The target was a cupin domain-containing protein from Gammaproteobacteria: MTVIIKRQATPEEQQASQHWALWESGETDRFAYQYDQDVQFVVQSGEAVIHSPGNPPVAIAAGNHVTIRKGVDGLWAIRTPVVNRYQYL

The starting design was a helical minibinder of 94 residues: HRLNRRRFEELIRLFEEAADRLEDPRNRSLARQSIAEIERLYEQIEEAPEEDYEARRELFLIHEALKGFLADMLGPEGAELIRRIEEAIRRLRQ

In silico complex, binder last:
């Protein structure tokens, strides 16, 4: 049912995520992204809200682990520049 | 640190007024989903046995994201309502 799943990352996930790919929002403050694969990421820094049609908005921040399922049309609103370590599933 | 209920209810009323002005049903639905999550977080904060700093931070992040979305969609004709929303967020945060 829930297509964006947010929780606190465990210490083990934080450590494992250091091997994942790096993504940075940089100066971008709002953008759309359509997910064509399941993805997980751990937020390294920054704050954002992810909107998606048919779902509640999800606030994310440093230390959060997030899973986004294939098919989500994400609209990101960046509050402070975000750095993620992500891995497609 | 509880959030002032009167100030919260005023902010919700303003958000609902702004959402009602959106012509696109998809945009209106996204705005209403944000309002519902804001209300859920408010209830969570008020029911917590001690201050829930995480929920409070999330609430205000979503307030700002919804305001930005509404500002973009309503354009200059919505500027006065957006100004009122900005002030209401600021007052609630105090």

The site comprised several target strands and a loop running from Ser52 to Pro57. Binder helix 2 leaned against the loop, while helix 3 covered a nonpolar patch around target Val49 and Ala59 and formed salt bridges with target Lys6, Arg30 and Arg79. All structures and binding effects described here were computed, and experiments might show something different.

The first mutant, E46N, changed a glutamate on binder helix 2 that had no stable contact with the target. It was neither a better nor a poorer predicted binder, so the start remained the working design. Asn46 also stayed clear of the target, which probably explained why losing the charge mattered little.

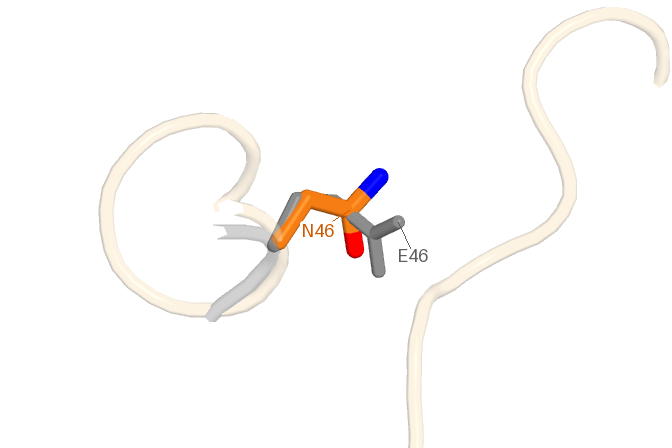
The E46N swap, with the old side chain gray and the new one orange; target residues, blue in close-ups, are too distant to appear here. In every panel, a dashed line is a polar contact in that particular model; only those that persist from model to model count as bonds in the text.

Q33I replaced a helix 2 glutamine that rested against Gly54 in the target loop. The result was a far poorer predicted binder and was set aside. It could not be placed reliably on the target. Isoleucine branches close to the backbone and may have fitted beside the loop less easily than flexible glutamine.

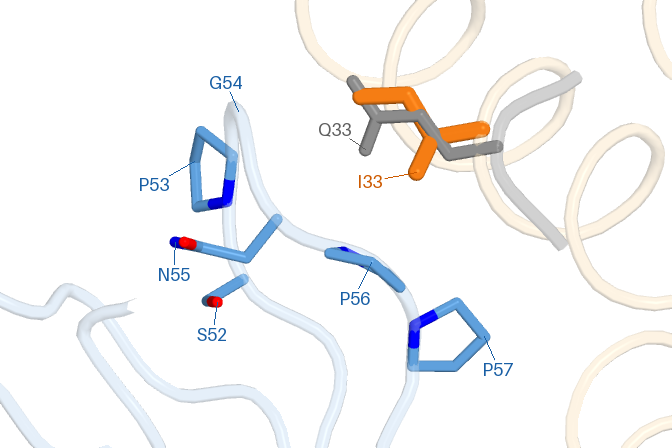
Q33I beside the target loop from Ser52 to Pro57.

In E54I, the residue exchanged was a helix 3 glutamate that only grazed target Gln8 and Asn64. This mutant was rejected as a much poorer predicted binder. Its binding position was uncertain, and such faint original contacts did not explain so large a loss.

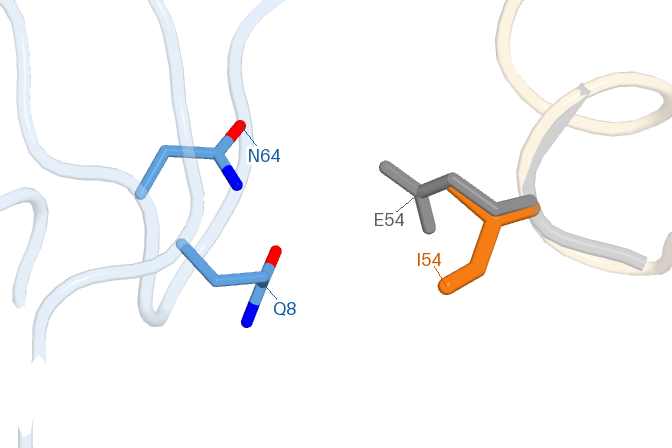
E54I laid onto the earlier pose, with target Gln8 and Asn64.

D72G removed the helix 3 side chain that formed a salt bridge with target Arg30. The swap gave a far poorer predicted binder and was not kept. No dependable complex emerged. Loss of the charge pair was a likely cause, although glycine may also have loosened the helix.

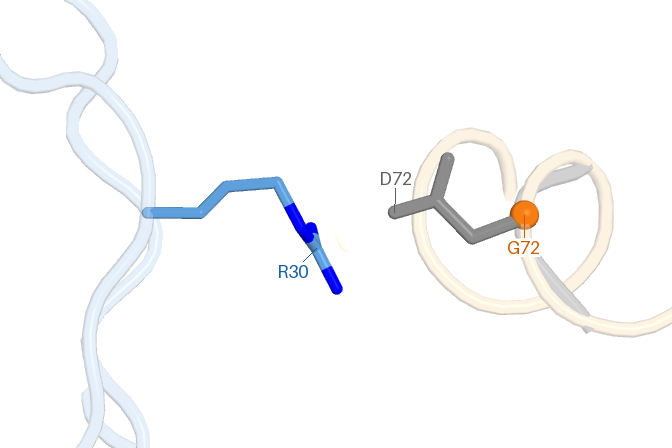
D72G superimposed on the earlier pose, next to target Arg30.

R32E reversed the charge of a helix 2 residue that made no lasting contact with the target. The mutant was a better predicted binder and became the working design. Glu32 made no such contact either, so direct interactions did not account for the gain; a change in the binder's overall charge was one possibility.

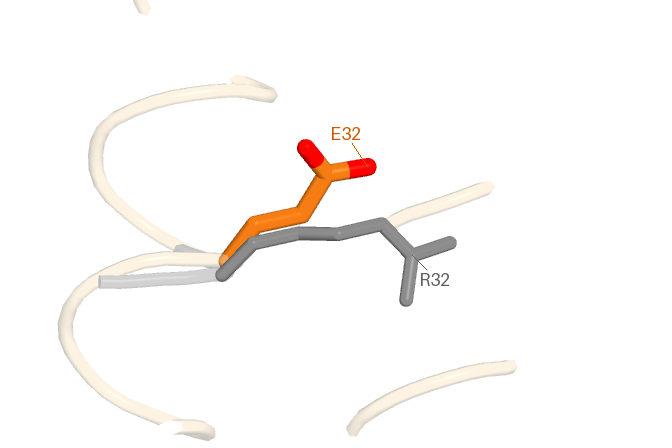
R32E, with no target residue near enough to be shown.

E58D/I62A/A65D altered three positions on helix 3. Binder Glu58 had paired with target Lys6 and touched Ala59, binder Ile62 had covered target Val49, Pro57 and Ala59, and binder Ala65 had sat against target Val49. A far poorer predicted binder resulted, and the working design stood. The mutant lay differently, with its Asp58 against target Pro57 and its Ala62 just brushing target His51, while its Asp65 hydrogen-bonded to that histidine and touched target Ala77. Shrinking one nonpolar side chain and charging another plausibly spoiled the fit over the patch, but no single swap could be blamed.

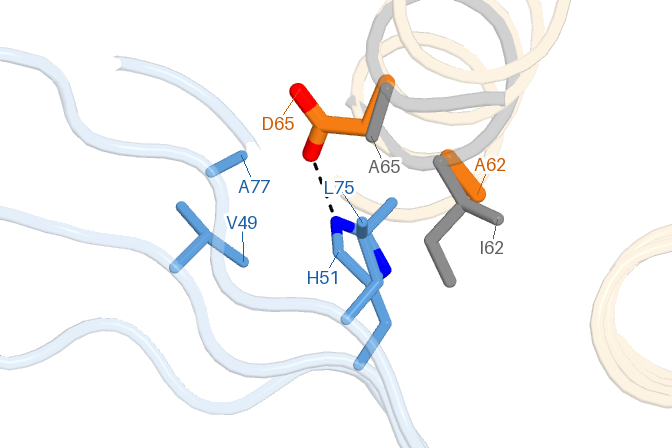
A65D and I62A with target Val49, His51, Leu75 and Ala77, the old binder laid onto the new pose.

E58M put an uncharged methionine in place of the glutamate that met target Lys6 and Ala59. This made a much poorer predicted binder, which was discarded. The model found no convincing placement for it. Methionine could in principle cover an alanine, but it offered the lysine no negative charge, suggesting that the salt bridge mattered.

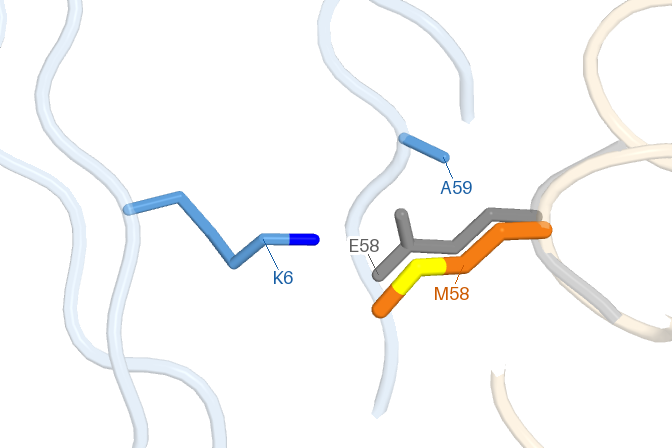
E58M laid onto the earlier pose, with target Lys6 and Ala59.

E37R/R57Q/A65R involved both contact helices. In the starting complex, binder Glu37 lay against target Pro56 and Pro57, and binder Ala65 against target Val49; binder Arg57 only skimmed target Glu47 and Ala61. The combination was a far poorer predicted binder and was dropped. Its contacts could not be assigned with confidence. A long, charged arginine may have been too bulky for the space Ala65 occupied, though the other swaps could have contributed.

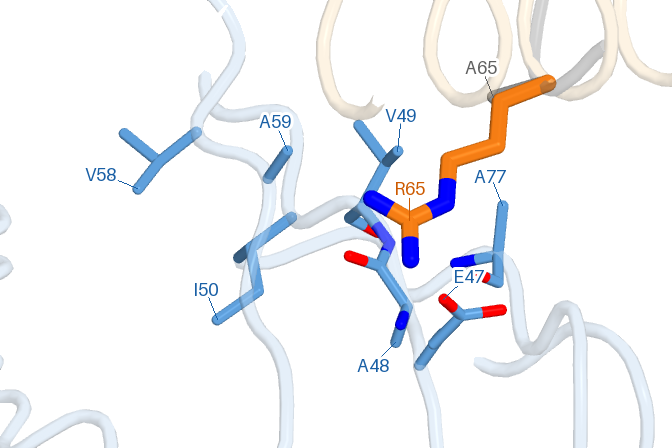
A65R on the earlier pose, among target residues including Glu47, Val49, Ala59 and Ala77.

With E58K, the binder glutamate paired with target Lys6 became a lysine itself. The mutant proved a much poorer predicted binder and was not retained. It had no well-defined position on the target. As with methionine, the salt bridge was presumably lost, and here two positive charges may also have repelled each other.

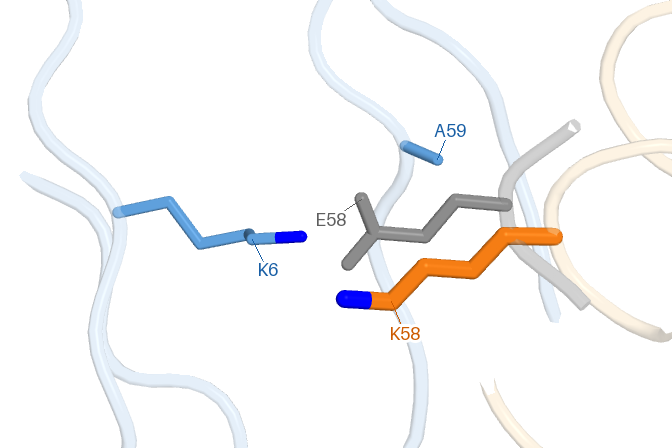
E58K alongside target Lys6 and Ala59.

E58K/E64N/F69M combined that reversal opposite target Lys6 with swaps at binder Glu64, which formed a salt bridge with target Arg79, and binder Phe69, which rested on target Leu75. It too was a far poorer predicted binder, leaving the working design unchanged. No reliable arrangement was found. Because E58K was already so damaging alone, the result said little about the other two swaps.

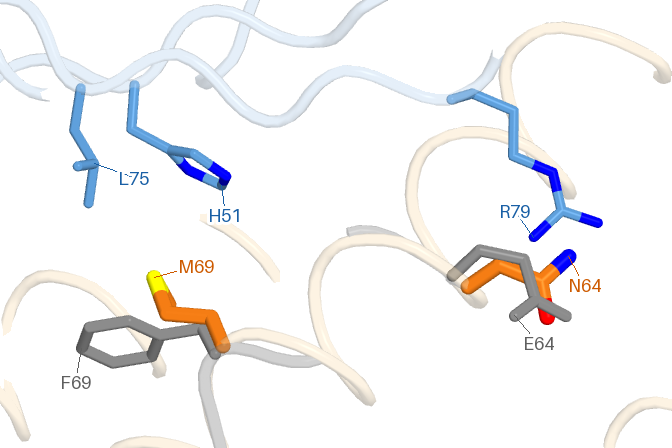
F69M and E64N laid onto the earlier pose, with target His51, Leu75 and Arg79.

L30H exchanged a helix 2 leucine that touched target His51. This produced a better predicted binder, and the swap joined R32E in the working design. Binder His30 hydrogen-bonded to target His51 and to the backbone of Ser52 and Asn55, while nestling against His51, Pro53 and Pro57. Binder Arg26 gained hydrogen bonds to the target backbone at Pro53 and Gly54, and binder Gln33 reached target Asn55. This closer engagement of the loop apparently outweighed the contacts lost between binder Glu37 and target Pro56 and Pro57, and between binder Leu61 and target Ala59.

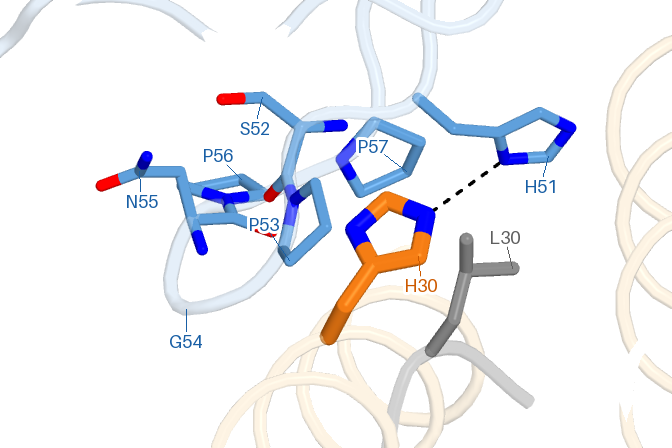
L30H with target His51 and the loop from Ser52 to Pro57.

R26V replaced the helix 2 arginine that now held target Pro53 and Gly54 and formed a salt bridge with target Asp73. The mutant was a poorer predicted binder and was passed over. Val26 made no stable contact, and binder His30 lost its bonds to the loop backbone and its contact with target Pro57, although binder Gln33, Glu37 and Leu61 regained some packing. Short, uncharged valine probably could replace neither the reach nor the charge of arginine.

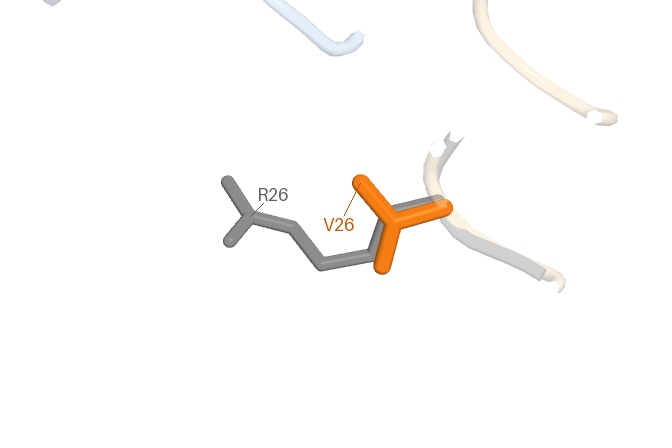
R26V with the old binder laid onto the new pose and no target residue close enough to draw.

H30I/E46N/E58D changed the histidine bonded to target His51 and the loop, the noncontacting binder Glu46, and the glutamate facing target Lys6 and Ala59. Together the swaps made a better predicted binder, and all three entered the working design. Binder Ile30 lay against target His51 and Pro53, and binder Asp58 preserved both contacts of the glutamate. New hydrogen bonds linked binder Ser29 to the backbone of target Gly54 and binder Ser34 to target His51. Binder Gln33 again touched target Gly54, while binder Arg26 released the loop but kept its salt bridge. The loop may have found a better fit along helix 2, but the credit could not be divided, even though E46N alone had earlier been neutral.

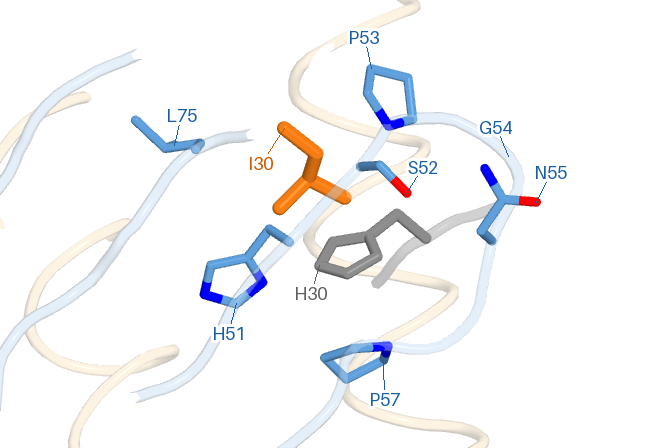
H30I among target residues including His51, Pro53, Gly54 and Leu75.

R26G stripped away the binder side chain that still paired with target Asp73. The outcome was a far poorer predicted binder, so arginine stayed. The mutant could not be positioned with confidence. Like valine, glycine could not form the salt bridge, and its flexibility may also have unsettled helix 2.

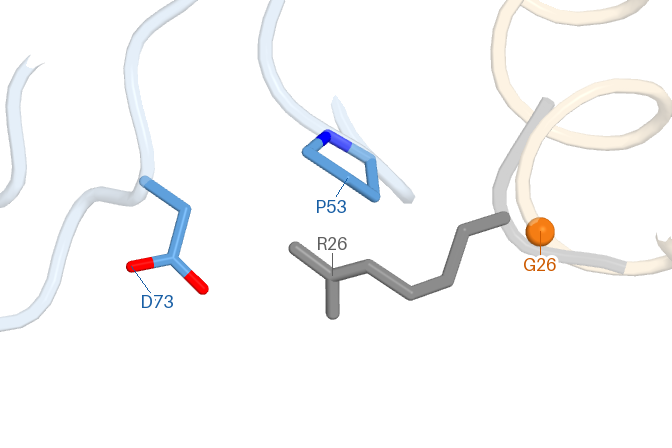
R26G laid onto the earlier pose, with target Pro53 and Asp73.

Q33M substituted methionine for the glutamine lying against target Gly54 and Asn55. As a predicted binder the mutant was about equal to the working design, and it was not adopted. Met33 kept both contacts and added target Pro56. Set beside Q33I, this suggested that a long, flexible side chain mattered more here than a polar one.

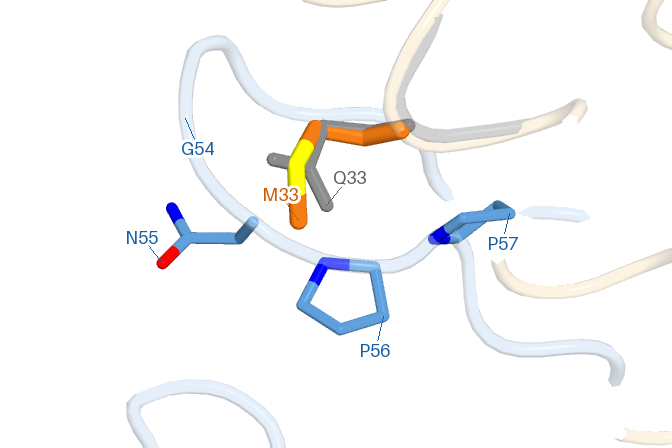
Q33M beside target Gly54, Asn55, Pro56 and Pro57.

R26L/Q33F/E37I made three helix 2 positions nonpolar. The arginine had paired with target Asp73, the glutamine had touched target Gly54 and Asn55, and the glutamate had met target Pro57. This much poorer predicted binder was rejected. No trustworthy complex was obtained. The loss agreed with the other Arg26 swaps, although crowding of the loop could also have played a part.

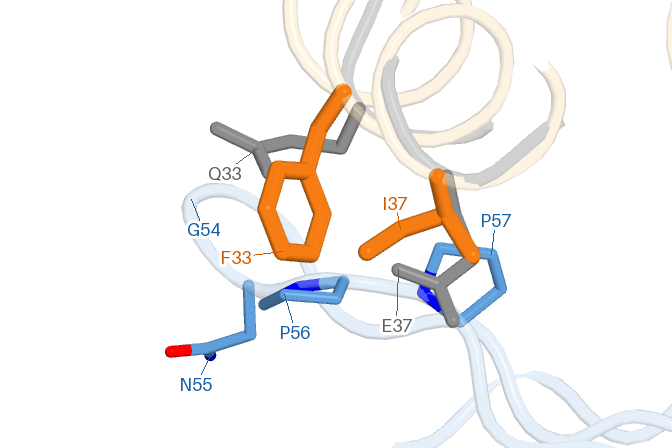
Q33F and E37I on the earlier pose, with target Gly54 through Pro57.

K67A shortened a helix 3 lysine that had no persistent target contact. It yielded a comparable predicted binder, and the working design kept its lysine. Ala67 likewise had no partner, which probably explained the tolerance; a new contact between binder Arg26 and target Pro53 brought no evident benefit.

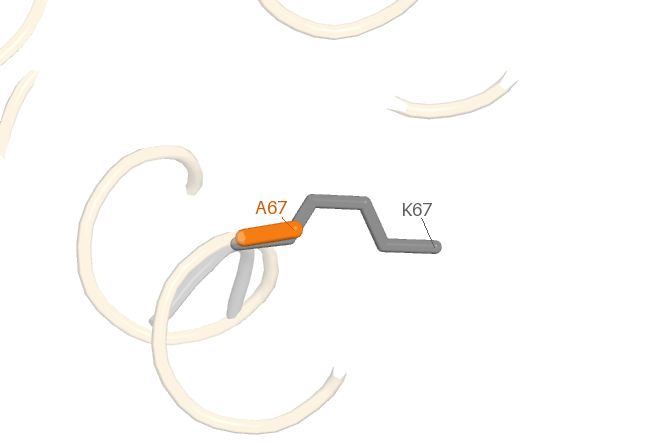
K67A, with no target residue within drawing distance.

D72E lengthened the acidic side chain paired with target Arg30. The mutant was about as good a predicted binder as the working design, which retained aspartate. Glu72 formed the same salt bridge. Taken with D72G, this implied that charge counted for more than exact length.

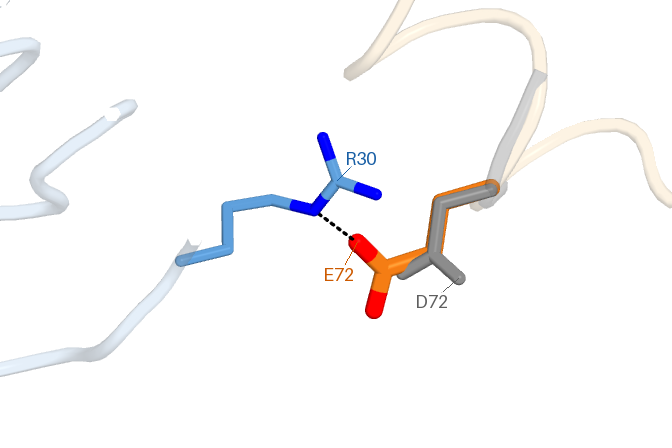
D72E next to target Arg30.

The best design overall carried L30I/R32E/E46N/E58D relative to the start, and was a far better predicted binder with a confidently modelled interface: HRLNRRRFEELIRLFEEAADRLEDPRNRSIAEQSIAEIERLYEQINEAPEEDYEARRDLFLIHEALKGFLADMLGPEGAELIRRIEEAIRRLRQ

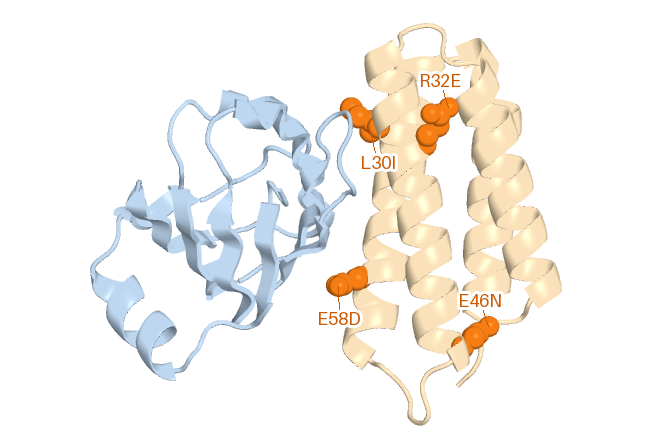
The final complex, with the target pale blue, the binder pale orange and the side chains that differ from the start as orange spheres.

Against this target, the predictions favored a nonpolar center bordered by matched charges. On binder helix 3, Leu61, Ile62 and the small Ala65 covered the patch around target Val49 and Ala59, with binder Phe69 on target Leu75, although none was tested alone. Acids at binder positions 58 and 72 faced target Lys6 and Arg30, and either aspartate or glutamate could make those bridges. In the final complex, binder Glu54 also paired with target Lys6, and binder Glu64 with target Arg79.

On helix 2, the predictions favored arginine at 26 to reach target Asp73, and flexible glutamine or methionine at 33 beside the loop. At binder position 30, histidine improved on leucine, and isoleucine served in the best combination, with binder Ser29 and Ser34 supplying hydrogen bonds. Glutamate was preferred to arginine at 32 despite making no stable contact. The changes to avoid were removing the acids at binder positions 54, 58 or 72, losing Arg26, placing isoleucine at 33 and, on the weaker evidence of combined swaps, shrinking Ile62 or putting a charge at 65.